Mutating an antibody Fv against a winged helix-turn-helix regulator

The site on this Campylobacterales winged helix-turn-helix transcriptional regulator is crowded with lysines and arginines, mixed with a few glutamates and aromatic rings. A binder has to cover that surface while compensating the charges for the water they lose. All structures here are modeled, so every effect on binding is a prediction, not a measurement.

Target: MSEKLIRSCCEKGSVLDEVLASLPSYEQVNELAMILQALSDPTRLKIVLALQRYEMCVGEIANMLKASPSNTSHQLKILRMAKIVTYKKEAQMYFYRLASQKVKTLISDLIRMNNGK

Starting Fv: VH: QVQLVQSGAEVKKPGSSVKVSCKASGGDISDLALSWVRQAPGQGLEWMGGIDPILGTKNYAQKFQGRVTITADESTSTAYMELSSLRSEDTAVYYCARMEAWFDDDDNILAMELSIWGQGTTVTVSS VL: QSALTQPASVSASPGQSITISCTGTSSNLGEDEDVSWYQQHPGKAPKLLIFDVNRRPSGVSHRFSGSKSGNTASLTISGLQAEDEADYYCSSYTPSSGLVFGTGTKVTVL

The two are predicted to dock like this:
Amino acid sequence: MSEKLIRSCCEKGSVLDEVLASLPSYEQVNELAMILQALSDPTRLKIVLALQRYEMCVGEIANMLKASPSNTSHQLKILRMAKIVTYKKEAQMYFYRLASQKVKTLISDLIRMNNGK
Amino acid sequence: QVQLVQSGAEVKKPGSSVKVSCKASGGDISDLALSWVRQAPGQGLEWMGGIDPILGTKNYAQKFQGRVTITADESTSTAYMELSSLRSEDTAVYYCARMEAWFDDDDNILAMELSIWGQGTTVTVSS
Amino acid sequence: QSALTQPASVSASPGQSITISCTGTSSNLGEDEDVSWYQQHPGKAPKLLIFDVNRRPSGVSHRFSGSKSGNTASLTISGLQAEDEADYYCSSYTPSSGLVFGTGTKVTVL
Repeated sequence: MSEKLIRSCCEKGSVLDEVLASLPSYEQVNELAMILQALSDPTRLKIVLALQRYEMCVGEIANMLKASPSNTSHQLKILRMAKIVTYKKEAQMYFYRLASQKVKTLISDLIRMNNGK
Repeated sequence: QVQLVQSGAEVKKPGSSVKVSCKASGGDISDLALSWVRQAPGQGLEWMGGIDPILGTKNYAQKFQGRVTITADESTSTAYMELSSLRSEDTAVYYCARMEAWFDDDDNILAMELSIWGQGTTVTVSS
Repeated sequence: QSALTQPASVSASPGQSITISCTGTSSNLGEDEDVSWYQQHPGKAPKLLIFDVNRRPSGVSHRFSGSKSGNTASLTISGLQAEDEADYYCSSYTPSSGLVFGTGTKVTVL
């Protein structure tokens, strides 16, 4: 009987094949990464936490952050690009809220995870 | 407070057209997106279309495409909805409403609600 | 065909709570779709009651609350009062269909 070397983690096996078959697409992974990158900043996270309960205009958000309107708009742009917030224009003002129920659920889960510590 | 006041009731013959007006007061029509919704007797609400003068866009429900025209006149603070080729099933109350549209970064609409409604205009189509 | 499905009627006694369901498909009331609710008294224009799934405009009683799970949104009226007797409509927006309304629910206060 020929001696077989049994390889565990580096040989072709069902685990690697299963992982490759189950991974999201490159596009989906990049979208997830953008969301995480947008939320990893304390300033942007503070904006998102405030918007969880309220619509806020740029001026109100800037006041909360003690930041300039232009810096605040920049932070909001990052959140819009990540599809975390949505906006409406009313007269000369821009108002923001969370983009979807999925985002609201994600933020609630993050709060629960932090409180569970 | 913005208020929406609509034109009076109309009685029309089949095959004709109707033009319903919606005047904004307490605000500027050029700053308001508006939708038109109708309700046949004893029936539910049916969205017809809308206009966003800030974005310069108009959207029509597929059912009304080709028969409905929605316009706005900034100088009079008045929006209009015109429905052509009237049939008896077009008998309904026609409402204008302030459209609150929420956008993504590419200016696509993600959500819409109708915050302020006009009093309605009854249009009766009979021979 | 594109309408959201609601029960035709719901009734309860004053002080009770009722829940009105609004059911769609994944294409018109899925995870991403927002929901609004409108109240309409006989002979009157509709009034926005709930937006953004569960938020109340200024001046709307806290007795009205909204929720959404799967393809179903719900409006709950707690502490039912005589003035709550009206028709109730849900709505959602999609790029393909525009604003879609539910079939409507008549609430009767016994």

H: and L: mark the binder's heavy and light chains, each numbered sequentially; target residues have no prefix. The template is the best design so far.

1. H:I54->P replaces a CDR-H2 isoleucine that only grazes K89. Predicted binding goes up, and the mutant becomes the template. Proline makes no stable target contact, so contacts do not explain the gain; its ring may steady the loop.

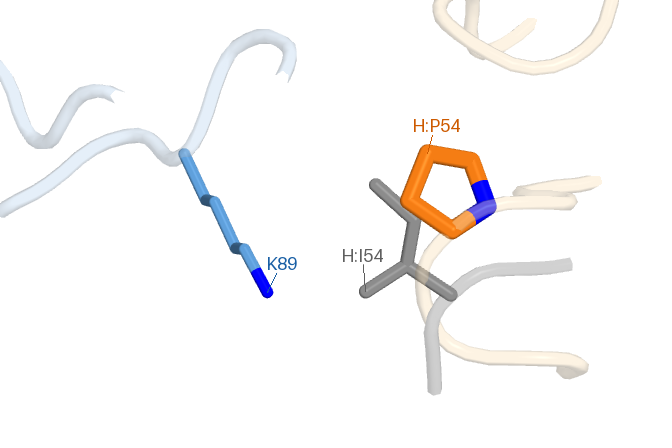
H:I54->P near K89, with the old side chain gray, the new one orange and the target blue. Here and below, any dashes link polar atoms that lie close in one sampled model; a bond that most other predictions lack is treated as absent in the text.

2. H:P53->L + H:E100->H + L:D34->I changes a proline without lasting contacts and two acids: H:E100 pairs with K88 but lies near E90, and L:D34 pairs with R97. The predicted outcome is a gain in binding, and all three carry forward. H:H100 hydrogen-bonds to K88, L:I34 brushes R97, and H:L53 remains unengaged. Nearby, H:P54 and H:L55 settle against K89, and H:D31 gains a backbone hydrogen bond with A91. Relief of repulsion from E90 may contribute, though no mutation is tested alone.

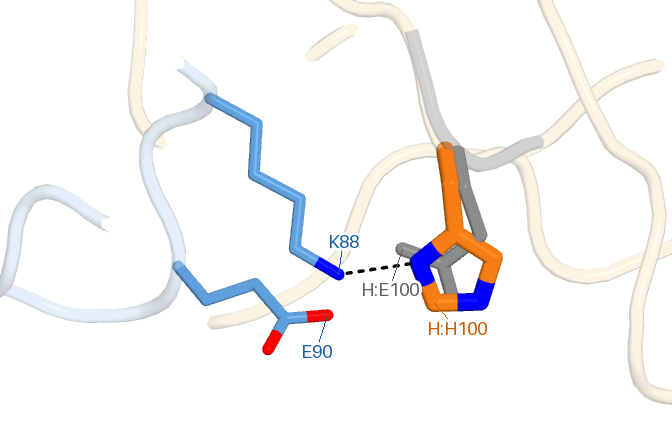
H:E100->H with K88 and E90.

3. H:W102->Y alters the CDR-H3 ring that lies against E55, T86, Y87, K88, F95, Y96 and R97. Judged against the template, the mutant's modeled hold is far looser. Tyrosine adds hydrogen bonds to E55 and K88 but gives up packing with F95 and Y96. Polar bonds apparently cannot replace the broad indole surface.

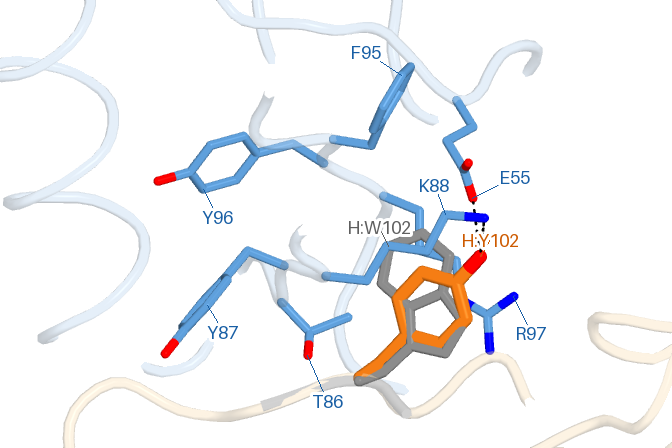
H:W102->Y among E55, Y87, K88, F95, Y96 and R97.

4. L:F51->L changes a framework residue in light contact with E55 and R97. Relative to the template, this makes a roughly equivalent binder in the prediction, and phenylalanine stays. Leucine still skims R97, suggesting that aromaticity is dispensable here.

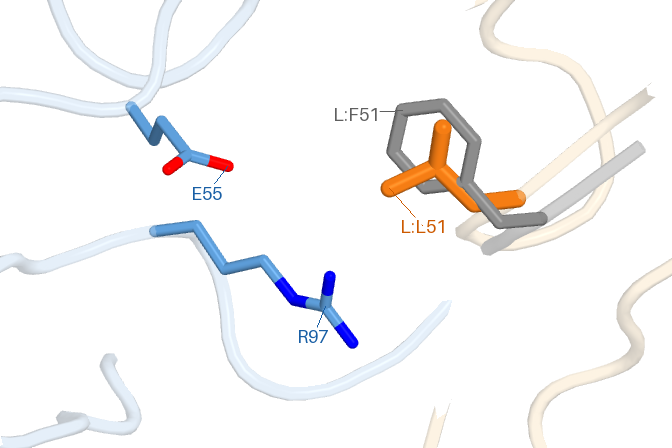
L:F51->L with E55 and R97.

5. L:F51->V puts a smaller, beta-branched residue in the same spot beside E55 and R97. Its computed affinity comes out behind the template's. Valine has no persistent target contact, and the H:D31 bond with A91 disappears. The position may need bulk that leucine supplies and valine lacks.

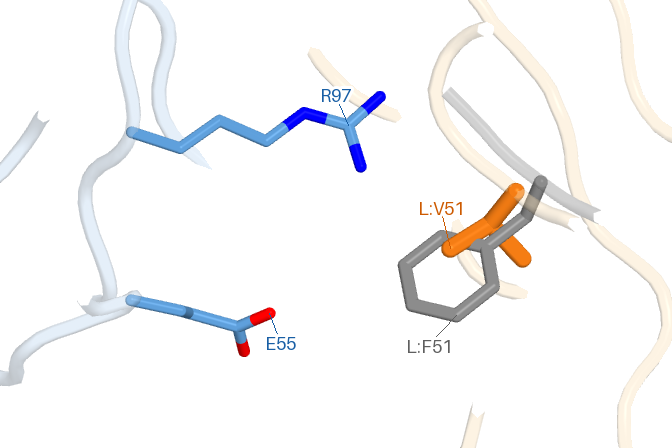
L:F51->V with E55 and R97.

6. H:F103->W + H:L110->N + L:D52->V spans both chains. H:F103 rests on Y87 and bonds through its backbone to T86 and Y87, H:L110 grazes T86, and L:D52 lies against R97 while pairing with K104. If these mutations go ahead, the template is expected to be the better binder by far. The mutant cannot be placed reliably on the target, so its contacts and the cause remain unknown.

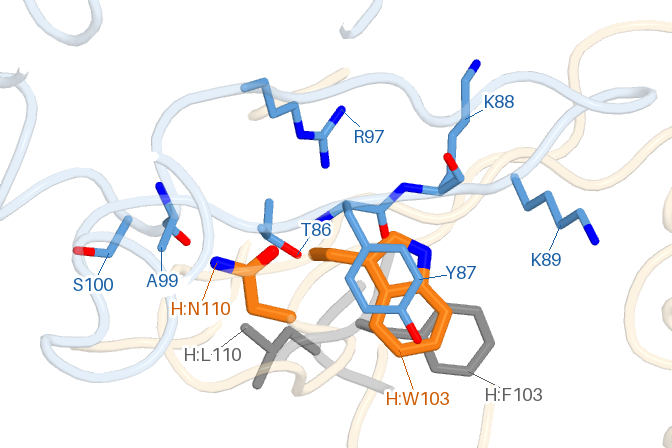
H:F103->W + H:L110->N, overlaid on the template's pose, with T86, Y87, K88 and R97.

7. L:D32->S removes a CDR-L1 carboxylate that forms a salt bridge with K102. Modeled binding goes down. Serine only skims A99 through K102, and H:D105 loses its packing against K77. New hydrogen bonds from L:E31 and L:R55 to the target backbone seem insufficient to repay the lost charge pair.

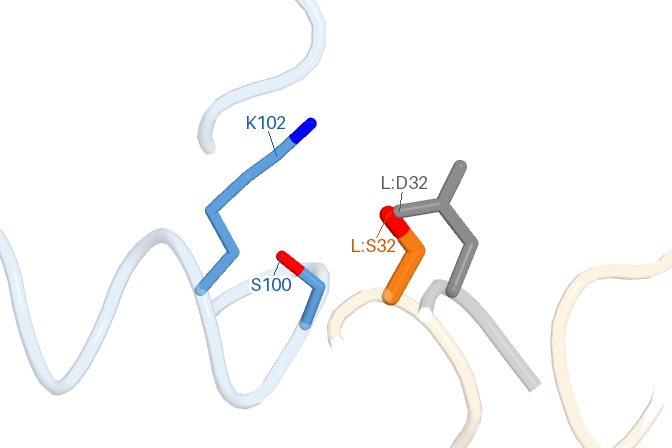
L:D32->S with S100 and K102.

8. H:D31->Q + H:D104->G + L:D32->L replaces three aspartates, which respectively bond with the A91 backbone, brush T86 and Y87, and pair with K102. The computed outcome is a large loss of binding. Glutamine still meets A91 but without the hydrogen bond, glycine and leucine make only glancing contacts, and H:D105 no longer rests against K77. The missing K102 salt bridge probably contributes, as in mutant 7, and glycine may also loosen CDR-H3.

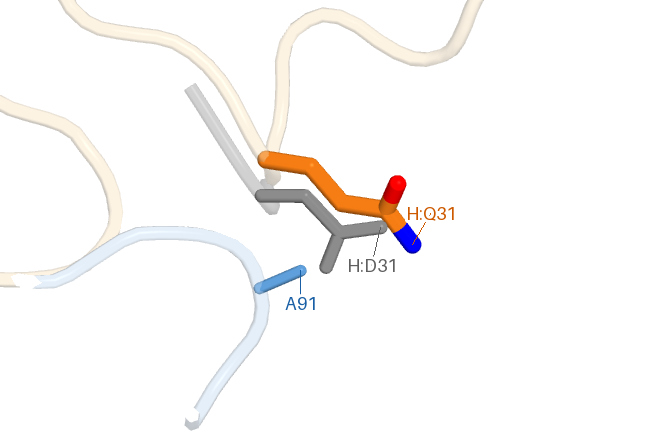
H:D31->Q beside A91.

9. H:A101->S adds a hydroxyl to a CDR-H3 residue at the fringe of Y87 and K88. The predicted hold is neither appreciably firmer nor looser than the template's, and alanine stays. Serine keeps the same faint contacts, its hydroxyl apparently finding no target partner.

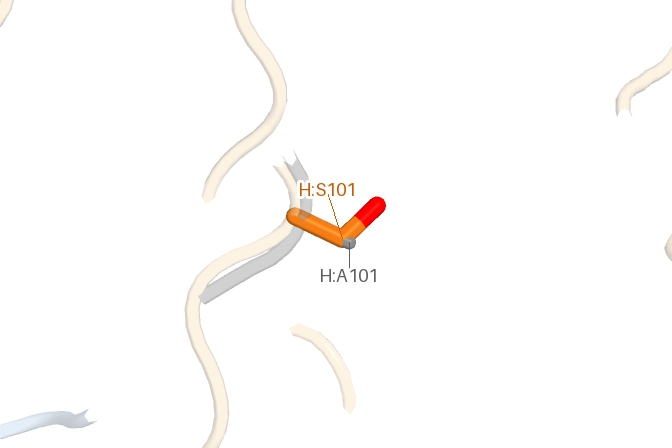
H:A101->S, with no target residue close enough to draw.

10. H:P54->L + L:D52->S + L:R55->E changes the proline against K89, the aspartate engaging R97 and K104, and an arginine grazing R53 and E55. Relative to the template, this makes a far poorer predicted binder. No dependable pose emerges to explain why. Mutant 6 also removes L:D52, which hints at a role for that acid without isolating it.

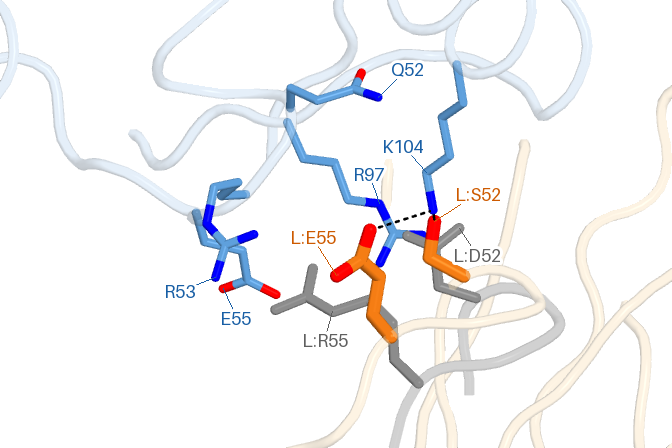
L:D52->S + L:R55->E with R53, E55, R97 and K104.

11. H:F103->H puts a smaller, polar ring at the position that rests on Y87 and makes backbone bonds with T86 and Y87. Its modeled affinity comes out ahead, and this mutant becomes the template. Histidine keeps both Y87 interactions but not the T86 bond, while H:L110 now packs against T86 and L:R55 bonds to the R53 backbone. The smaller ring may let neighboring residues seat more closely.

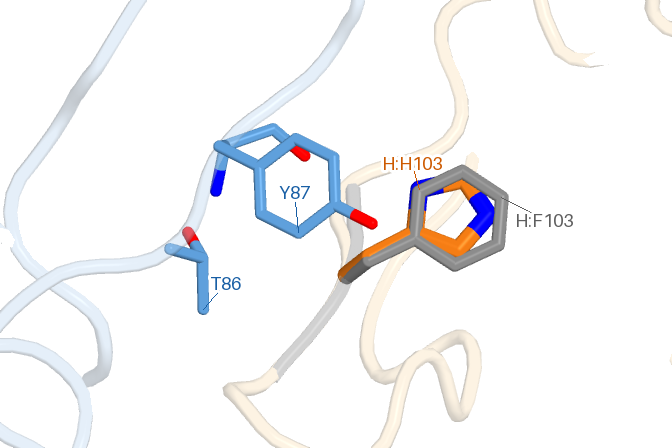
H:F103->H with T86 and Y87.

12. H:R98->E + H:D105->L + L:V53->Y alters the arginine paired with E90, an aspartate that bridges K77 and R80 while touching M81, and a valine brushing Q101. With these mutations, the template is predicted to remain much the better binder. L:Y53 gains packing and a hydrogen bond at Q101, but H:E98 faces the like charge of E90, H:H100 loses a hydrogen bond to E90, and H:L105 forms no salt bridges. Disrupted charge pairing is the likely cost.

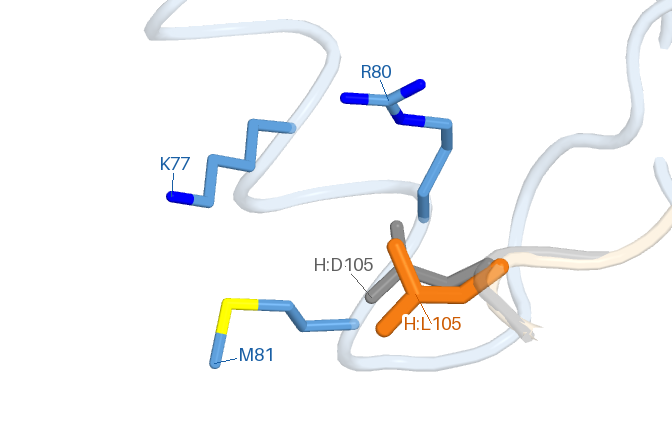
H:D105->L with K77, R80 and M81.

13. H:D105->V changes only the acid paired with K77 and R80. Computed binding goes down. Valine keeps packing with R80 and M81 but loses K77 and both salt bridges, suggesting that this helix rewards negative charge more than nonpolar contact.

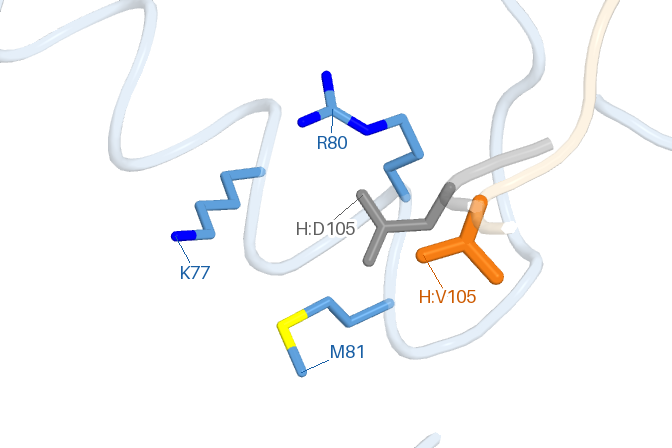
H:D105->V with K77, R80 and M81.

14. H:D31->Y + H:R98->Y + H:D105->L replaces the respective partners of A91, E90 and the K77/R80 pair. The expected outcome is a large loss of binding. H:Y31 touches A91 without the backbone bond, H:Y98 offers E90 only a hydrogen bond, and H:L105 lies against R80 and M81. H:L110 also loses its T86 packing. The missing salt bridges plausibly matter, though each mutation's share is unresolved.

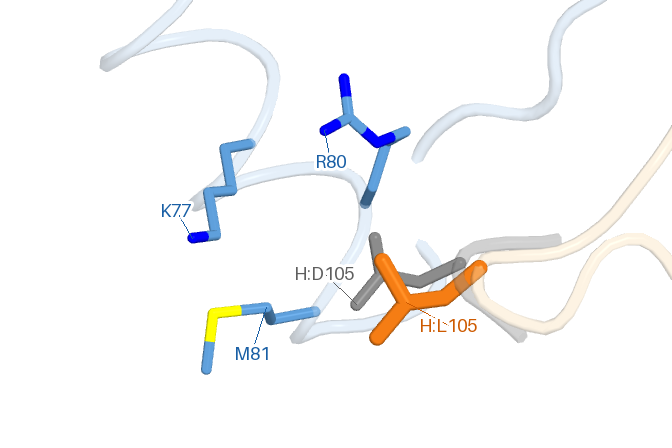
H:D105->L beside K77, R80 and M81.

15. H:P54->K + L:E31->S + L:D32->E changes the proline on K89 and two acids at K102, the first packed against it and the second salt-bridged. Judged against the template, the modeled hold is far looser. H:K54 bonds to the K89 backbone, L:S31 bonds to the K102 backbone, and L:E32 preserves the salt bridge. However, H:D31 loses its A91 bond, H:H100 its E90 bond and H:L55 its K89 packing. Lysine may unsettle that region, but the light-chain mutations cannot be excluded.

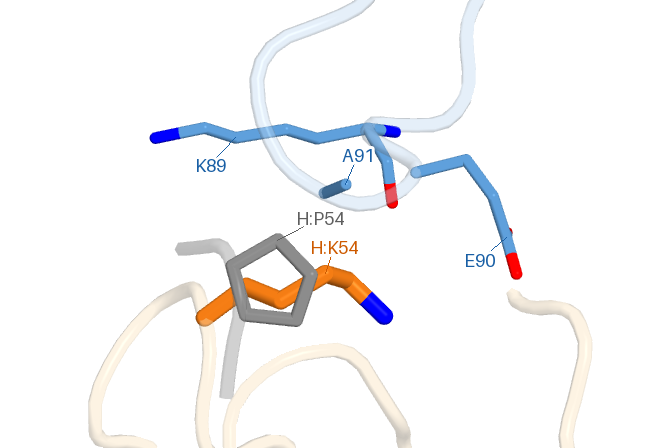
H:P54->K with K89, E90 and A91.

16. H:P54->F alone swaps the proline against K89 for a large aromatic residue. Relative to the template, this is predicted to make a far poorer binder. Phenylalanine still meets K89, but the same A91 and E90 hydrogen bonds vanish, along with H:D105 packing against M81. A need for a compact, rigid residue would fit this result and those with isoleucine, leucine and lysine.

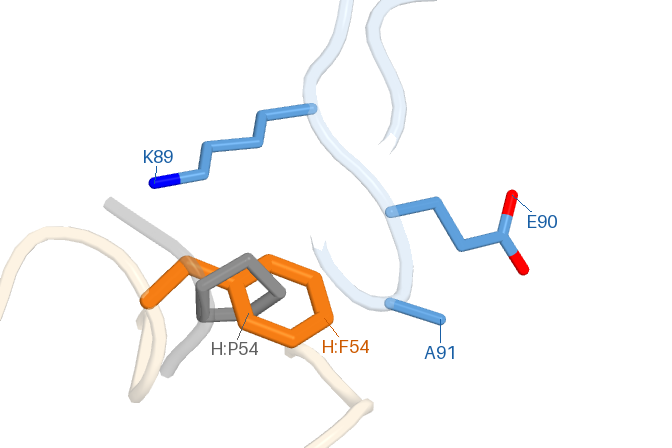
H:P54->F with K89, E90 and A91.

The best design overall is mutant 11, carrying H:P53->L + H:I54->P + H:E100->H + H:F103->H + L:D34->I. It is predicted to bind far better than the starting Fv, with a confidently modeled interface.

Final Fv: VH: QVQLVQSGAEVKKPGSSVKVSCKASGGDISDLALSWVRQAPGQGLEWMGGIDLPLGTKNYAQKFQGRVTITADESTSTAYMELSSLRSEDTAVYYCARMHAWHDDDDNILAMELSIWGQGTTVTVSS VL: QSALTQPASVSASPGQSITISCTGTSSNLGEDEIVSWYQQHPGKAPKLLIFDVNRRPSGVSHRFSGSKSGNTASLTISGLQAEDEADYYCSSYTPSSGLVFGTGTKVTVL

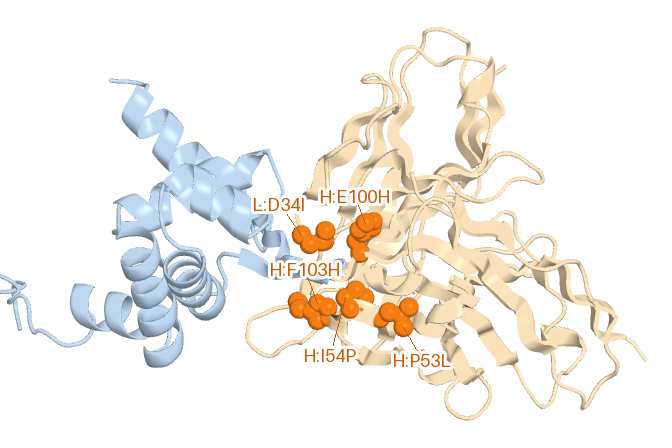
The final complex, with the target pale blue, the binder pale orange and side chains that differ from the start as orange spheres.

The predictions favor a CDR-H3 that covers the target's strands, with tryptophan at H:102 reaching F95 and Y96 and histidine at H:103 against Y87. Beside K89 they favor proline at H:54. Around this core they favor matched charges, most clearly acids at H:105 for K77 and R80 and at L:32 for K102. Support for L:D52 at K104, H:R98 at E90 and histidine at H:100 between K88 and E90 comes only from combined mutations.

In the models, H:101 tolerates serine and L:51 tolerates leucine but not valine. The changes to avoid are shrinking the central tryptophan, putting a bulky residue at H:54, and trading the salt bridges to K77, R80 or K102 for uncharged contacts.